Side-chain swaps in a minibinder against an OmpR/PhoB-type domain

The starting design is a helical minibinder of 78 residues, modelled against an OmpR/PhoB-type domain-containing protein from Sphingomonas. All structures and binding effects described here are computed predictions, and none has been measured.

Target sequence: MMFTAVAVPVPPSLYPVQPARPIERSFAFGPFVLKPGRQLLLNQGVPARIGGRAFDLLTALVERPGEIVSKRELLARAWPETFVGEGNLKVNIASLRRVLDEAVEAPRYIATVTGRGYRFIADVRC

Starting design: PNELVLLLIDVFYLLRDDHDEETKREFDSAIKNIDNYTDDELVKIFAGLFSEELKQVIIDALKDIGEEEMLRRFEKFA

Predicted starting complex, target first:
């Protein structure tokens, strides 16, 4: 985890490569940065208030940008140990859209794919 | 409208096909006249349109978020 510097000053390109900390995946889209390993969503650098279920849904969508993620897969991802109906999924998608400050009729991040599921439509940088 | 009202509007649209035609008309009328109501009045109107099952799903989601003020306002009118 820790970097250890050589005592003698040497240009960085000549250092032995130190073991790096495990890479923490971050996803950037619009003003948001998602850090799944830290259970954290930043909005313009400030932690956003988001429920655990909505967070898991967002993570599932952002990990597969542009792909349709089925209702079944989203339910399994956010409710792995219990059965819930599609109402729970829809309410938590609505909650997530409020966190992202997007309108259902003019989506910028999450598109509904009628009869199939949801798709993350914003550009994602890792 | 405050964030709770916006959430309830979004929930209704996502679940629109589950509501009968009278409920849809009441929702549309409230939206058309939205400026005639306070935010608390809108919560009461929209909560009154939801089934008890849907209200409980909303309550559970608000608890999961940790929005204590939204939860209190919703529970007051549910």

Binder helix 1 lies along a target helix. E3 and D10 form salt bridges with target R98, while L6, L7, V11, L14 and L15 together cover target K90, V91, A94, S95 and R98. On binder helix 4, V57 and I58 meet target V91, and D64 hydrogen-bonds to the backbone of target G52 and R53. Just beyond, binder I65, G66 and E67 gather around R49 in a target loop. This design is the first running best, and every swap is made in the binder.

Problem 1. What does I58V+D64G, both in helix 4, do to the starting design?

Solution. It is expected to hurt greatly. The binder can no longer be placed reliably on the target. Valine shortens the side chain that met target V91, and glycine removes the carboxylate that held the backbone of target G52 and R53. Either loss could be responsible.

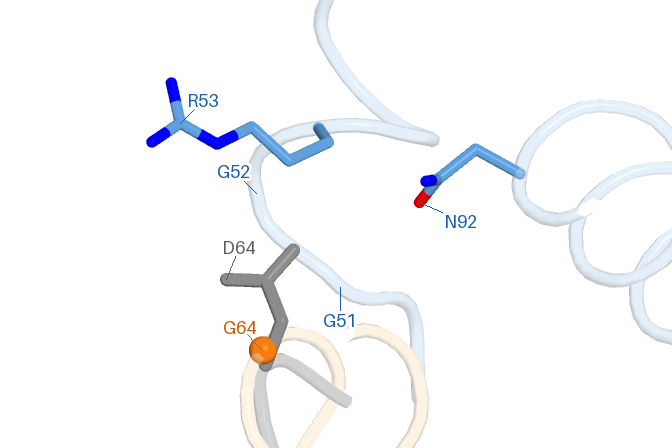
D64G, overlaid on the earlier pose near target G51, G52 and R53, with the old side chain gray, the new residue orange and the target residues blue. Dashes in these pictures mark polar contacts in a single prediction; the text goes by what most predictions agree on, which may be fewer bonds.

Problem 2. How does D10Y, in helix 1, fare?

Solution. A large loss is expected. D10 paired with target R98 and touched target V104, whereas the tyrosine design has no dependable pose. A bulky neutral ring cannot make that salt bridge, which probably contributes.

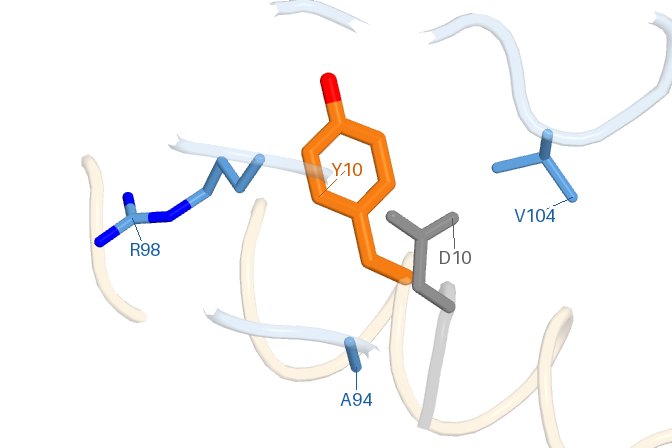
D10Y beside target A94, R98 and V104.

Problem 3. What follows from D10N+L15F in helix 1?

Solution. The pair is expected to hurt badly, and its placement is uncertain. Asparagine keeps the size of D10 but lacks the charge that suited target R98. Phenylalanine adds bulk where L15 rested against target K90. Lost charge would fit the previous design too, though it is not isolated here.

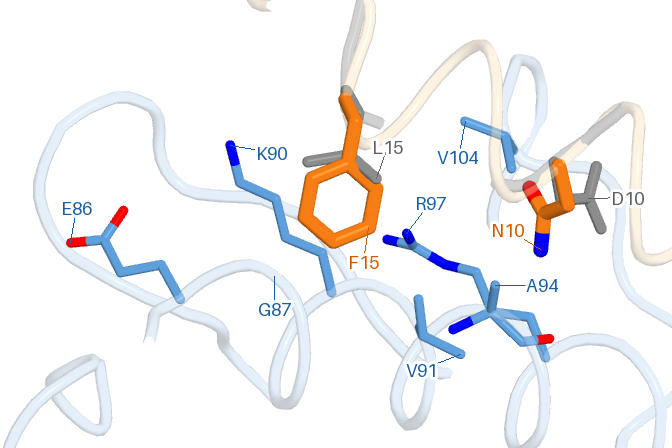
D10N+L15F, superimposed on the earlier pose, with target K90, A94 and V104.

Problem 4. How does L7E+V11Y+G66A compare with the running best?

Solution. It is expected to do far worse, with no trustworthy pose. Glutamate puts charge where L7 covered target A94, S95 and R98, and tyrosine may crowd target V91. Alanine could strain the loop where the G66 backbone bonded to target R49. These effects cannot be separated.

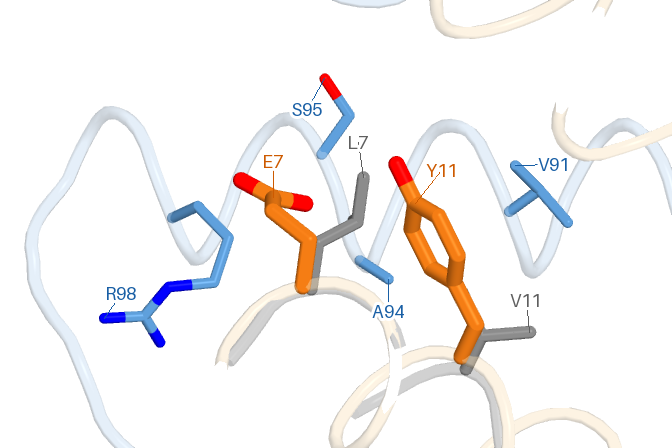
L7E+V11Y, laid over the earlier pose, with target V91, A94, S95 and R98.

Problem 5. What is the effect of E3H+L14K in helix 1?

Solution. These swaps are expected to hurt severely, leaving the binder's position unresolved. Histidine gives up the acid that paired with target R98. Lysine replaces a leucine lying against target K90 and A94, and this basic surface plausibly repels it.

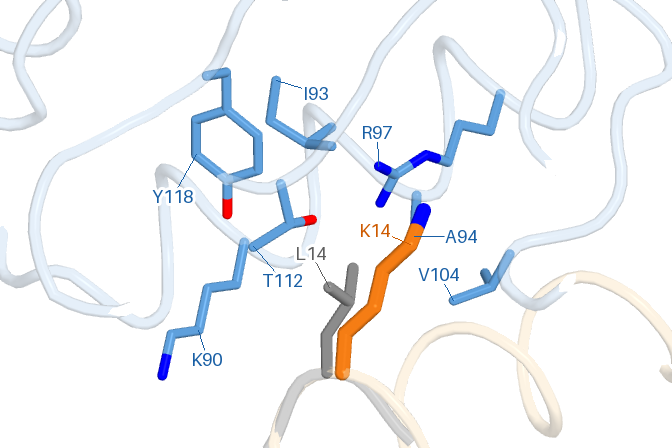
L14K, overlaid on the earlier pose, among target K90, A94, R97 and Y118.

Problem 6. Where does L6Y+D10E+L14N, all in helix 1, leave the design?

Solution. It is expected to hurt, and the new contacts cannot be read with confidence. Position 10 keeps its charge but lengthens, tyrosine enlarges the side chain beside target R98, and asparagine offers target K90 and A94 less nonpolar surface than leucine did. Any of these could matter.

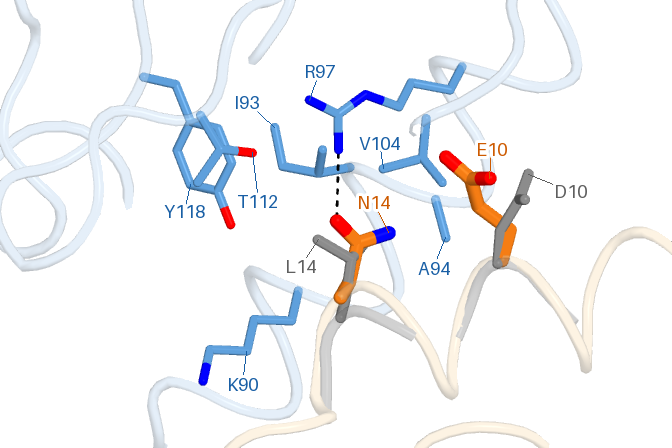
D10E+L14N near target K90, A94, R97 and V104.

Problem 7. What happens with D64N+E67N, in helix 4 and the following loop?

Solution. A steep decline is expected, and no reliable pose emerges. Both acids become neutral amides. N64 is probably a poorer partner for the backbone of target G52 and R53, and N67 cannot keep the salt bridge to target R49.

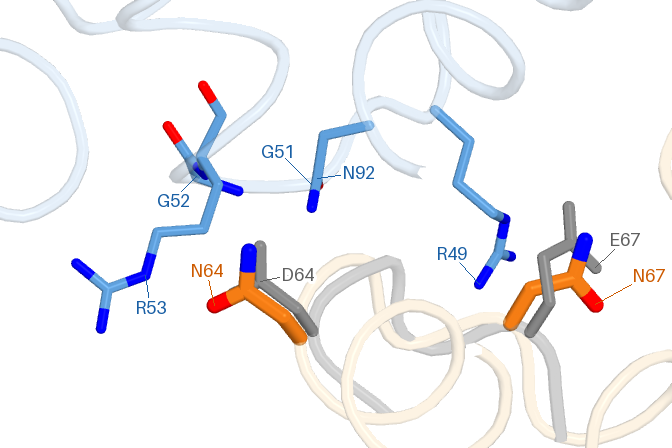
D64N+E67N, set on the earlier pose, with target R49, G52 and R53.

Problem 8. Does A61H, in helix 4, help or hurt?

Solution. It is expected to hurt. A61 only grazed target V91 and N92, yet with histidine the binder's placement becomes doubtful. The gap may be too narrow for a ring, so light contact need not mean spare room.

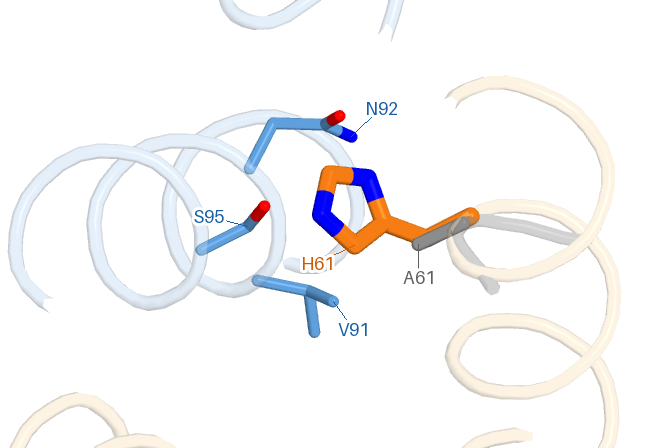
A61H, superimposed on the earlier pose, facing target V91, N92 and S95.

Problem 9. What should be expected of L7D+A61P+D64H?

Solution. The combination is expected to hurt greatly, and the model settles on no clear arrangement. Aspartate strips nonpolar surface from position 7, proline tends to break helices, and histidine replaces the acid that held the target backbone. Each is a plausible cause.

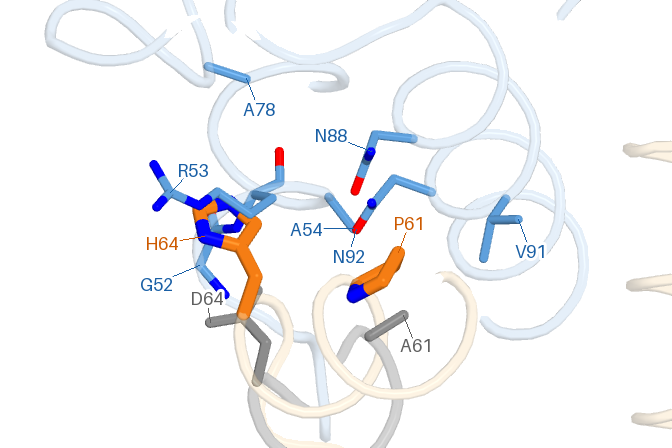
A61P+D64H, laid over the earlier pose, near target G52, R53, V91 and N92.

Problem 10. How does L7F+V57A, in helices 1 and 4, fare?

Solution. It is expected to help greatly and becomes the running best. F7 covers target A94, S95 and R98 as leucine did, and its flat ring may fit better along the arginine. A57 keeps touching target N88 but lets go of target V91. Elsewhere, binder L14 gains target I93, while binder L6 leaves target R98 and binder I65 leaves target G51. Neither swap can be credited alone, and both carry forward.

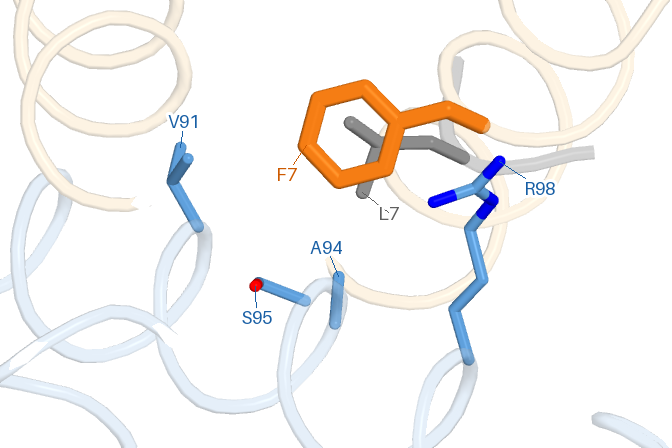
L7F against target V91, A94, S95 and R98.

Problem 11. What does E3W+L14E+A61S do to this running best?

Solution. A large gain is expected, and all three swaps carry forward. E14 still lies against target K90 and A94 and, although it loses target I93, adds a salt bridge to target R97 and a hydrogen bond to target Y118. Its stem seems to do some of leucine's work while its tip reaches polar partners. W3 trades the salt bridge with target R98 for packing, and binder L6 regains that arginine. S61 only brushes target V91, N92 and S95. E14 is an appealing explanation, but this design does not isolate it.

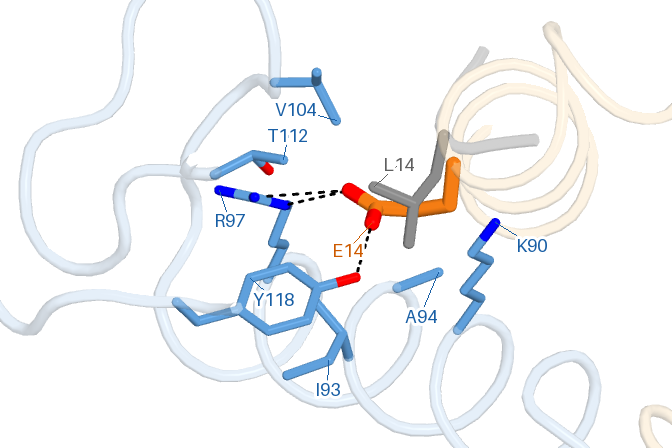
L14E among target K90, A94, R97 and Y118.

Problem 12. What comes of W3Q+E14W in helix 1?

Solution. The pair is expected to hurt badly, and the pose becomes unreliable. Glutamine removes the ring that lay against target R98. Tryptophan at 14 cannot form the salt bridge to target R97 and may be too large for the site.

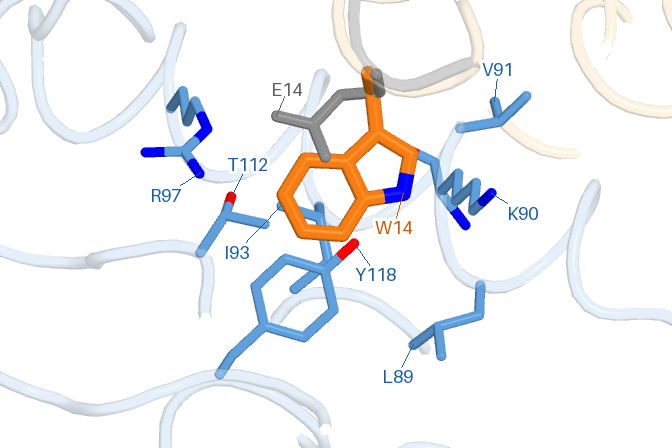
E14W, overlaid on the earlier pose, with target K90, I93, R97 and Y118.

Problem 13. How does E14V fare on its own?

Solution. It is expected to hurt severely, with no convincing placement. This single swap shows that E14 matters to the running best. Short, branched valine offers nothing polar to target R97 or Y118. Since leucine was tolerated earlier, reach or helix preference may count as well as charge.

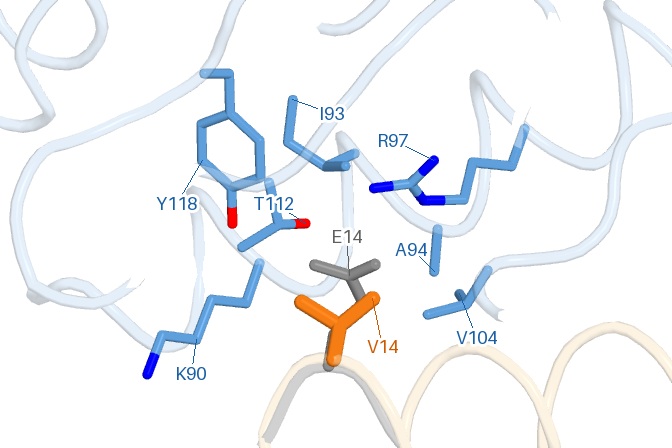
E14V, set on the earlier pose, near target K90, A94, R97 and Y118.

Problem 14. What does W3E, a return to the starting residue, do?

Solution. It is expected to help, giving a new running best. E3 restores the salt bridge with target R98, suggesting that charge pairing suits this spot better than a ring. Binder E14 now lies against target R97 but loses its hydrogen bond to target Y118, so that bond appears dispensable. Binder L6 also slips off target R98, and binder F7 off target A94. The gain in design 11 probably came despite tryptophan.

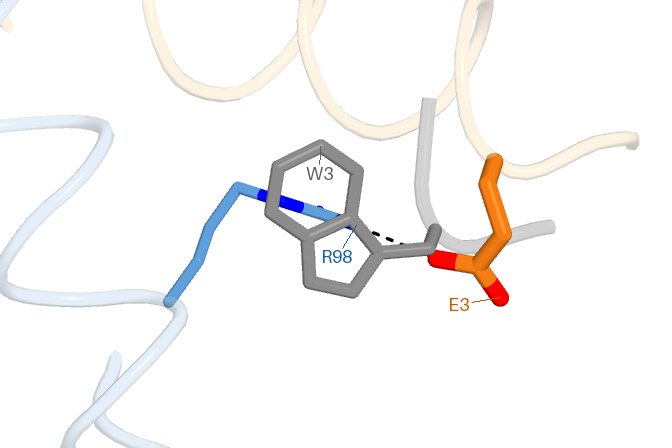
W3E beside target R98.

Problem 15. What is the effect of D64L in helix 4?

Solution. This swap is expected to hurt greatly. Leucine touches target R53, but the contact with target G51 and the hydrogen bonds to the backbone of target G52 and R53 disappear. Backbone NH groups at the start of a helix welcome a carboxylate, which would fit the poor showing of every design that replaces D64.

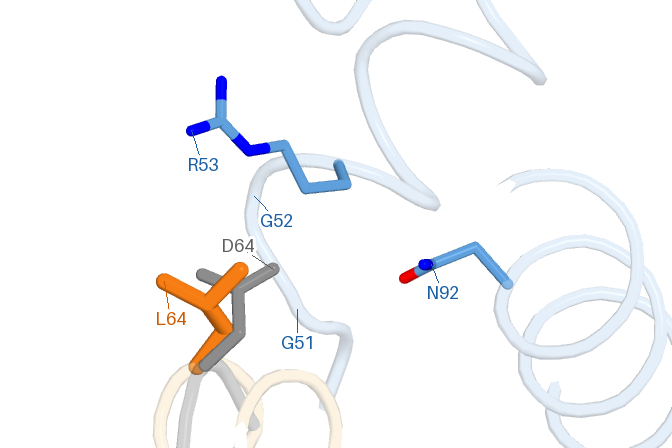
D64L next to target G51, G52 and R53.

Problem 16. How does F7W+E67D compare with the running best?

Solution. It is expected to hurt. W7 keeps target S95 and R98 and adds target V91, while D67 retains the salt bridge to target R49 and also rests against it. The contacts do not explain the decline.

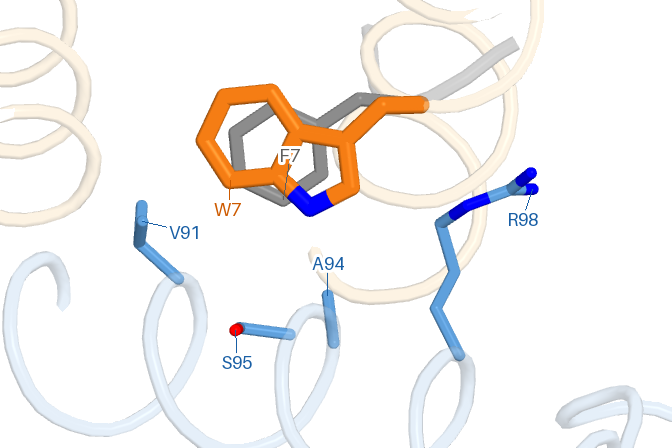
F7W with target V91, A94, S95 and R98.

Problem 17. What follows from D17E+E67A+E69D, in helix 1, a loop and helix 5?

Solution. It is expected to make little difference, so the running best stays. Positions 17 and 69 have no lasting target contact before or after. A67 gives up the salt bridge to target R49, and binder E3 loses its bridge to target R98. Those bridges seem expendable here, unless the other swaps compensate.

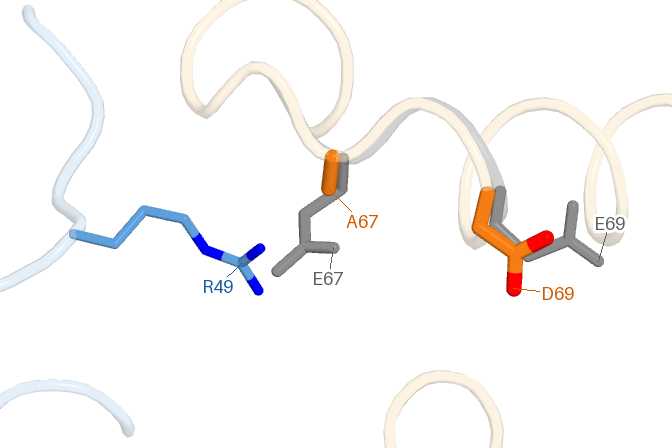
E67A+E69D with target R49.

The best design overall is design 14, which differs from the start by L7F+L14E+V57A+A61S. It is predicted to be far better than the start, and its interface is modelled with confidence.

Final sequence: PNELVLFLIDVFYELRDDHDEETKREFDSAIKNIDNYTDDELVKIFAGLFSEELKQAIIDSLKDIGEEEMLRRFEKFA

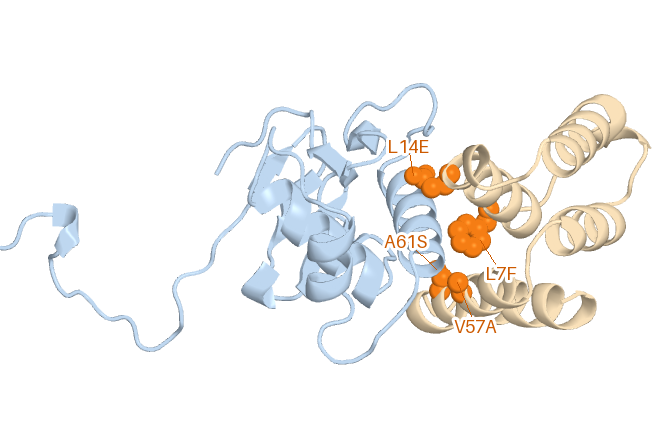
The whole final complex, with the target pale blue, the binder pale orange and the side chains that differ from the start as orange spheres.

The predictions favor a binder that meets this basic surface with well-placed acids. Single swaps give the clearest support to binder D10 at target R98, E14 at target R97, and D64 at the backbone of target G52 and R53. Glutamate is also preferred to tryptophan at binder position 3. In the final model, binder D18 pairs with target K90 and binder E67 with target R49, though the first is untested and the second appears less essential.

Between these anchors, the predictions favor phenylalanine at binder position 7, against target S95 and R98, together with alanine at 57, against target N88. Binder L15, L54, I58 and I65 supply further nonpolar contact, and position 61 does best small, as alanine or serine. They disfavor replacing the anchoring acids with neutral side chains or putting a ring at 61. On the weaker evidence of combined swaps, they also disfavor an acid or tryptophan at 7, lysine or tryptophan at 14, and proline within helix 4.